The target is a glutaredoxin family protein from a Lentisphaerota bacterium.

Target sequence: MTWQDLSRHRLVVYSTTWCPDCHRLKRVFQGRGVAFTEIDIDADAAAAERLQKATGRTAIPFVQIDDAGMIRGWHEGEPGRFSETRFLEEAEALLKGVGKA

Starting minibinder: SKEKKEKLRKVIKDLSKVVNKIRENYLILRKLGKKKVQEFLLKEFRKVFKKYGISEKDLEELLELMKKEYPSLYDKVKLFFLESGKFYDVLSQ

Computed backbone of the complex, before any changes:
């Protein structure tokens, strides 16, 4: 899966203003020309509740892709960097249904 | 020196474990507020600095190494400590 492939999908980023990993994710999307909608969970408590119910996790950021589900919006690569490769692999797996519930 | 740089990398790895707890628990920690999270990080960073004998003279090199090799950790240190001017407070106890 390429960034061009990902950009064809509807992306929603769940984030907050004081989250550096969220800022890094958004900068990666912007630098790759990937459009997304941002939901600030500190400004939208209902969205925070939906995120936790959908993921079963207390972490951010998360990225919703279409109606297919959510993936983590951050993976630490070596050394301690956002891993574009891991992100795209998880996005591909979600869209192909490898993680079927 | 090479020995000092390897020690600083161990410091960075332990600090990274601390800040990873914030990312993994954000939805819980947001209820406590940013100030409480900052206080937690300050206490945990002090423990790490004491463990490795980190002094004020080490901080510039630590930050440079962090910025080069662990930019995600550096971003968090910048947000929670450098912008508030509190990073050197880690050494005050």

All structures and binding outcomes here are predictions, with no measurements behind them.

## Asparagine at 26

Is the Tyr26Asn mutant predicted to bind the target more strongly?

Result: No, it appears to bind more weakly. The binder's Tyr26, in helix 1, lies against the target's Thr16, Trp18, Ile41 and Ile60 and hydrogen-bonds to Thr16, Trp18 and Asp42. The mutant cannot be placed reliably. Asparagine is probably too short and polar for this largely hydrophobic pocket.

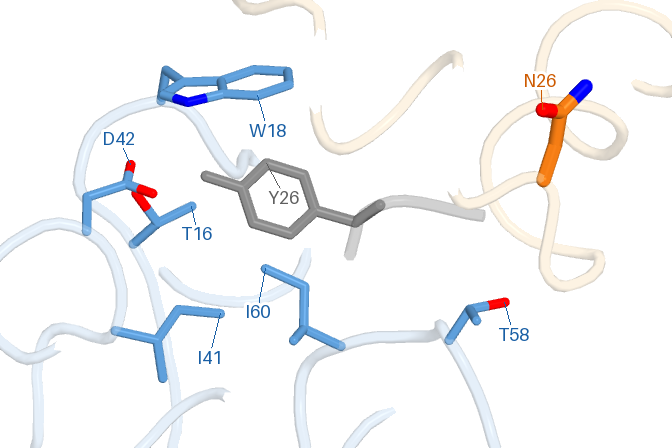
Tyr26Asn overlaid on the earlier pose, with the old side chain gray, the new one orange, and target residues including Trp18, Ile41 and Ile60 blue. Each close-up shows one of several predicted models, with close polar atoms joined by dashes; the discussion ignores those that don't recur across predictions.

## Glutamate at 71

Does Pro71Glu raise predicted binding?

Result: It does, and this becomes the best design so far. In binder helix 4, Pro71 rests against the target's Arg81. Glutamate forms salt bridges with target Arg24 and Arg81, while binder Glu24 gains one with target Arg57. An acid suits these neighbors, though simply replacing the rigid proline may be what helps.

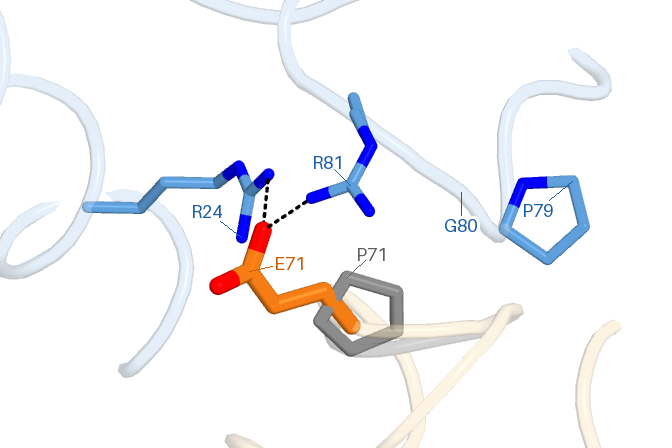
Pro71Glu with target Arg24 and Arg81.

## Methionine at 26

Is the Tyr26Met mutant expected to be a stronger binder?

Result: Yes, stronger, and the change is kept. Methionine gives up tyrosine's side-chain hydrogen bonds, nestles against target Trp18, Cys19 and Ile60, and retains the backbone bond to Thr58. A few contacts elsewhere disappear too. Considering asparagine's result, the pocket seems to value a long hydrophobic side chain over hydrogen bonding.

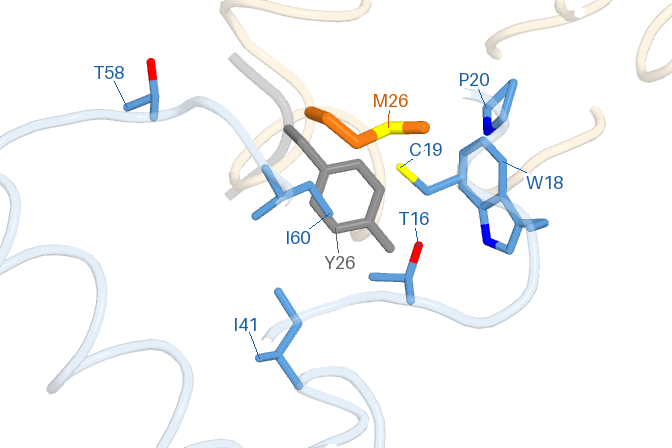
Tyr26Met with target Trp18, Cys19, Thr58 and Ile60.

## Serine at 27

Does Leu27Ser improve the modelled fit with the target?

Result: No, predicted binding worsens greatly. The binder's Leu27 sits against target Gln52 and Thr58 and makes a backbone hydrogen bond with Thr58. With serine, no dependable binding arrangement emerges. Leucine's snug nonpolar bulk may be what holds this backbone in place.

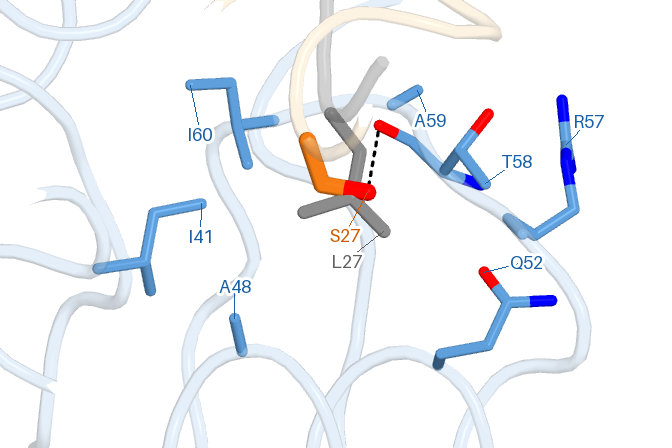
Leu27Ser with target Gln52, Thr58 and Ala59.

## Histidine at 23

Does Arg23His improve predicted binding?

Result: No, it makes it worse. In binder helix 1, Arg23 lies against target Asp21 and Trp74, close to the like charge of Arg72. Histidine touches Asp21 and Trp74 and hydrogen-bonds to both. These contacts look favorable and leave the decline unexplained.

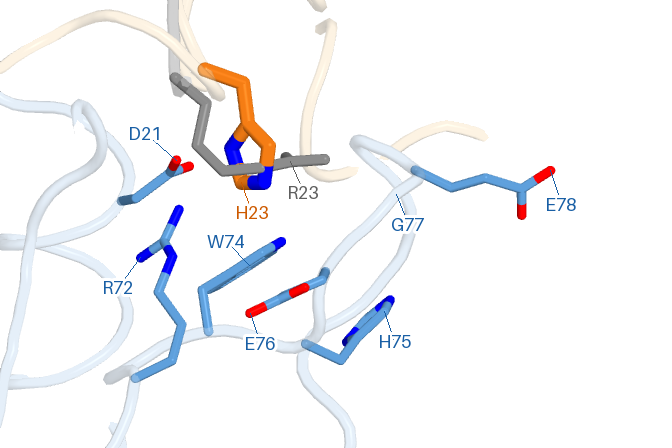
Arg23His with target Asp21, Arg72 and Trp74.

## Lysine at 23

Is the Arg23Lys mutant predicted to bind more tightly?

Result: No, it appears to bind more weakly. Lysine keeps the contact with target Trp74 but loses Asp21, and binder Asp75 loses its salt bridge to target Arg24. Positive charge alone does not seem to reproduce arginine's fit.

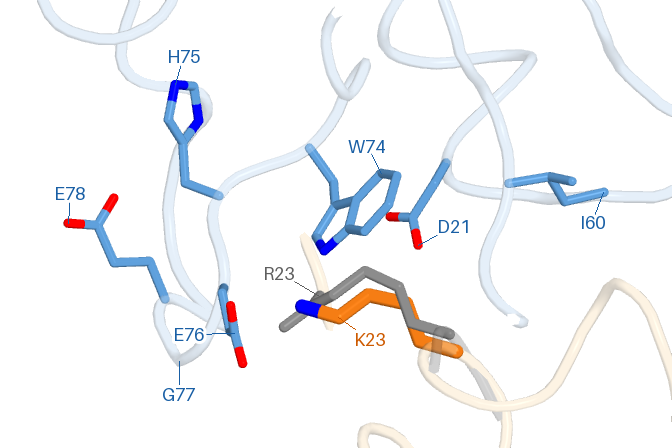
Arg23Lys with target Asp21 and Trp74.

## Threonine at 71

Does Glu71Thr raise computed binding?

Result: It doesn't; binding is flat, and Glu71 stays. Threonine still touches target Arg81 but cannot form glutamate's salt bridge. This suggests the earlier gain owed more to removing proline than to adding charge.

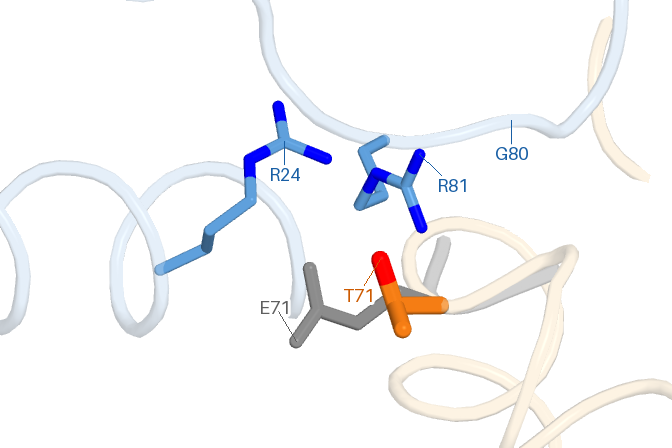
Glu71Thr with target Arg24 and Arg81.

## Glycine at 24

Is the Glu24Gly mutant a stronger binder in the prediction?

Result: No, it is a much weaker one. The binder's Glu24 pairs with target Arg72 and makes backbone hydrogen bonds with Thr58 and Ala59. The mutant's placement is uncertain. Glycine removes the charge and can loosen a helix, and either could explain the drop.

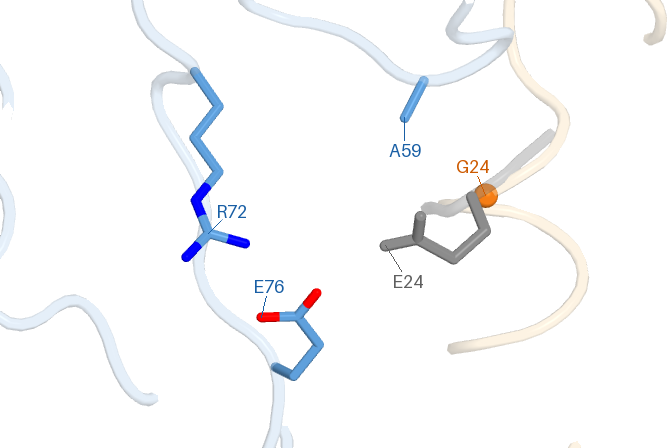
Glu24Gly with target Ala59 and Arg72.

## Glutamate at 75

Does Asp75Glu improve the modelled complementarity?

Result: No, predicted binding is essentially unchanged. The longer acid in binder helix 4 trades a salt bridge with target Arg24 for one with Arg27. Nearby, the binder gains backbone bonds to target Pro79 and loses one to Arg81. The exchanges apparently balance, and Asp75 stays.

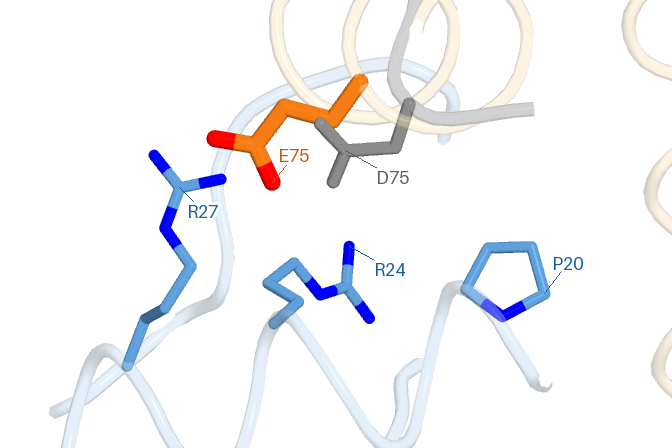
Asp75Glu with target Arg24 and Arg27.

## Phenylalanine at 79

Is Leu79Phe expected to improve binding?

Result: No, it is roughly neutral. The binder's Leu79 touches target Pro20, and phenylalanine reaches Trp18 as well. However, binder Lys68 and Asp75 lose their bonds to target Arg81 and Arg24, respectively, perhaps offsetting the added contact.

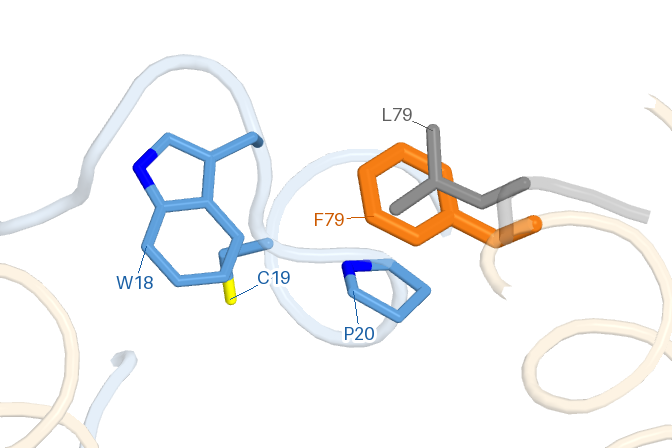
Leu79Phe with target Trp18 and Pro20.

## Phenylalanine at 30

Is the Arg30Phe mutant predicted to bind more strongly?

Result: No, it appears to bind more weakly. The binder's Arg30 lies along target Thr16 and Ile41 and forms a salt bridge with Asp42. Phenylalanine meets Ile41, Asp42 and Ala48 but leaves the acid without that positive partner, a likely cost. Binder Glu71 also loses its bridge to target Arg81.

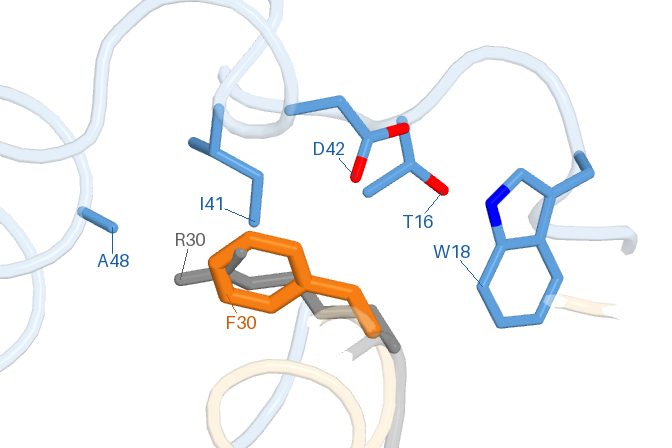
Arg30Phe with target Ile41, Asp42 and Ala48.

## Isoleucine at 79

Does Leu79Ile raise predicted binding?

Result: It doesn't; binding stays level. Isoleucine keeps the contact with target Pro20 and adds His23, while binder Glu71 loses its salt bridge. Position 79 seems to accept several hydrophobic shapes, and leucine remains.

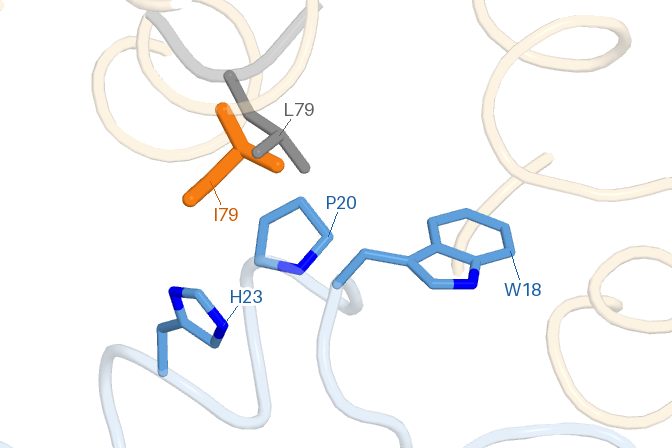
Leu79Ile with target Pro20 and His23.

## Leucine at 28

Is the Ile28Leu mutant expected to be a stronger binder?

Result: No, it binds about as well in the model. Either side chain in binder helix 1 leans on target Thr58, so their similar size and nonpolar character probably suffice. Binder Glu71 again loses its bridge with no evident penalty.

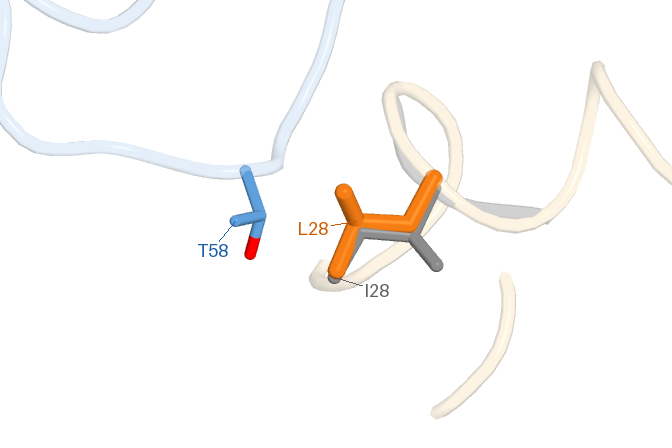
Ile28Leu with target Thr58.

## Leucine at 23

Does Arg23Leu improve the modelled fit at the interface?

Result: No, predicted binding is about the same. Leucine leaves target Asp21 and Trp74 for Pro20 and removes the like charge near Arg72, while binder Lys76 picks up Trp74. Positive charge thus seems dispensable at 23, though the contacts do not settle why leucine is tolerated when histidine and lysine are not. Arg23 stays.

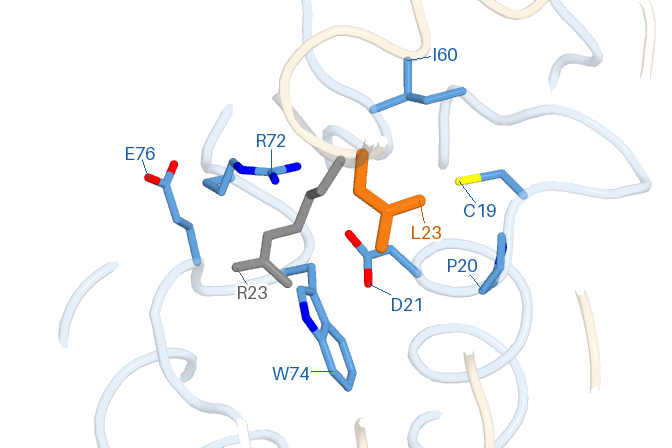
Arg23Leu with target Pro20, Asp21, Arg72 and Trp74.

## Methionine at 34

Does Lys34Met improve computed binding?

Result: No, it is roughly neutral. In binder helix 2, both lysine and methionine lie against target Trp18. The contact probably relies on the long nonpolar stretch they share.

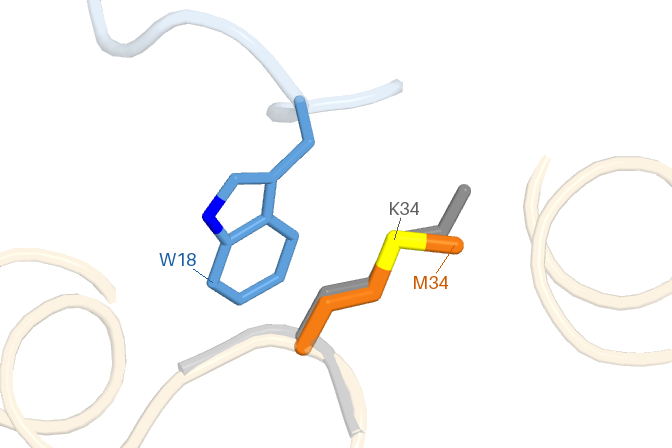
Lys34Met with target Trp18.

## Tyrosine at 27

Is the Leu27Tyr mutant predicted to bind more strongly?

Result: No, it appears weaker. Tyrosine keeps leucine's contacts with target Gln52 and Thr58, reaches Ile41 and Ala48, and hydrogen-bonds to the Ala48 backbone. The added contacts do not explain the decline. Together with serine, this suggests a preference for a medium-sized nonpolar residue.

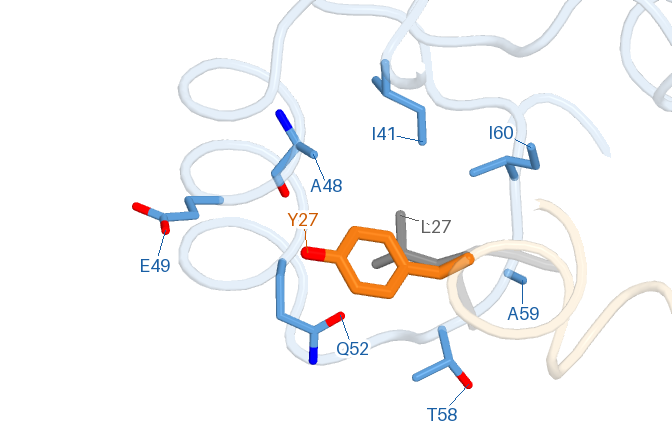
Leu27Tyr with target Ile41, Ala48, Gln52 and Thr58.

## Tyrosine at 76

Does Lys76Tyr raise predicted binding?

Result: It does, by a large margin, and this becomes the best design so far. In binder helix 4, Lys76 touches target Pro20 and forms a salt bridge with Asp21. Tyrosine lies against both and hydrogen-bonds to Asp21, while binder Arg30 and Leu79 gain contact with target Trp18. The ring plausibly covers this surface better while still offering the acid a polar partner.

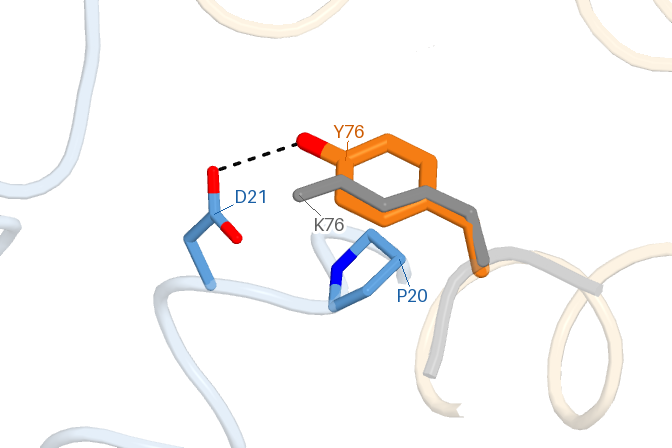
Lys76Tyr with target Pro20 and Asp21.

## Asparagine at 93

Is the Gln93Asn mutant expected to be a stronger binder?

Result: No, its predicted binding is comparable, and Gln93 stays. Neither residue at the binder's C-terminus makes lasting contact with the target, which presumably explains the indifference.

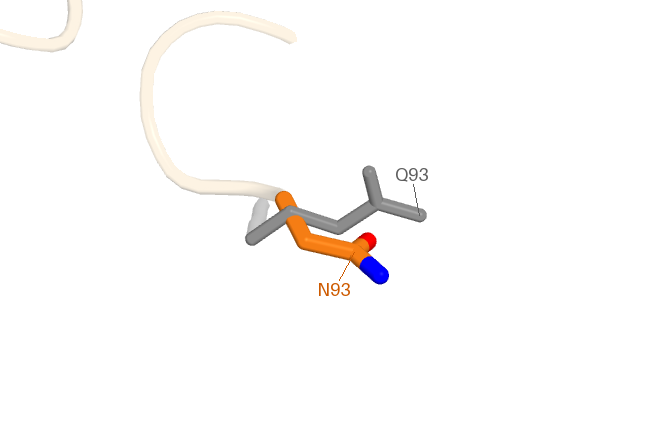
Gln93Asn, with no target residue near enough to draw.

## What the target wants

The best design overall is Tyr26Met/Pro71Glu/Lys76Tyr. It is predicted to bind far better than the starting design, with a confidently modelled interface.

Final sequence: SKEKKEKLRKVIKDLSKVVNKIRENMLILRKLGKKKVQEFLLKEFRKVFKKYGISEKDLEELLELMKKEYESLYDYVKLFFLESGKFYDVLSQ

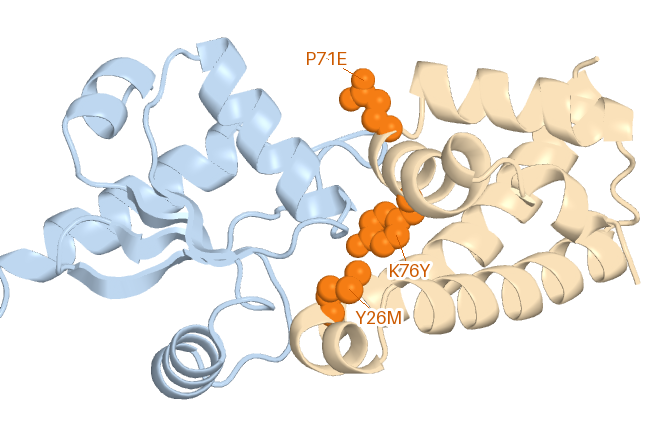
The final complex, with the target pale blue, the binder pale orange and the changed side chains as orange spheres.

In binder helix 1, the predictions favor a long, flexible hydrophobic residue at 26 against target Trp18, Cys19 and Ile60, and leucine at 27, with both backbones bonded to target Thr58. Flanking them, binder Glu24 pairs with target Arg57 and Arg72, and binder Arg30 with target Asp42.

In helix 4, they favor tyrosine at 76 over target Pro20 and Asp21, and glutamate or threonine instead of proline at 71. There is latitude among the hydrophobic residues tried at binder positions 28 and 79, either acid at 75, lysine or methionine at 34, and arginine or leucine at 23.

The predictions argue against small polar residues at 26 or 27, tyrosine at 27, glycine at 24, phenylalanine at 30, and histidine or lysine at 23. Extra contacts or hydrogen bonds alone are no guarantee of stronger predicted binding.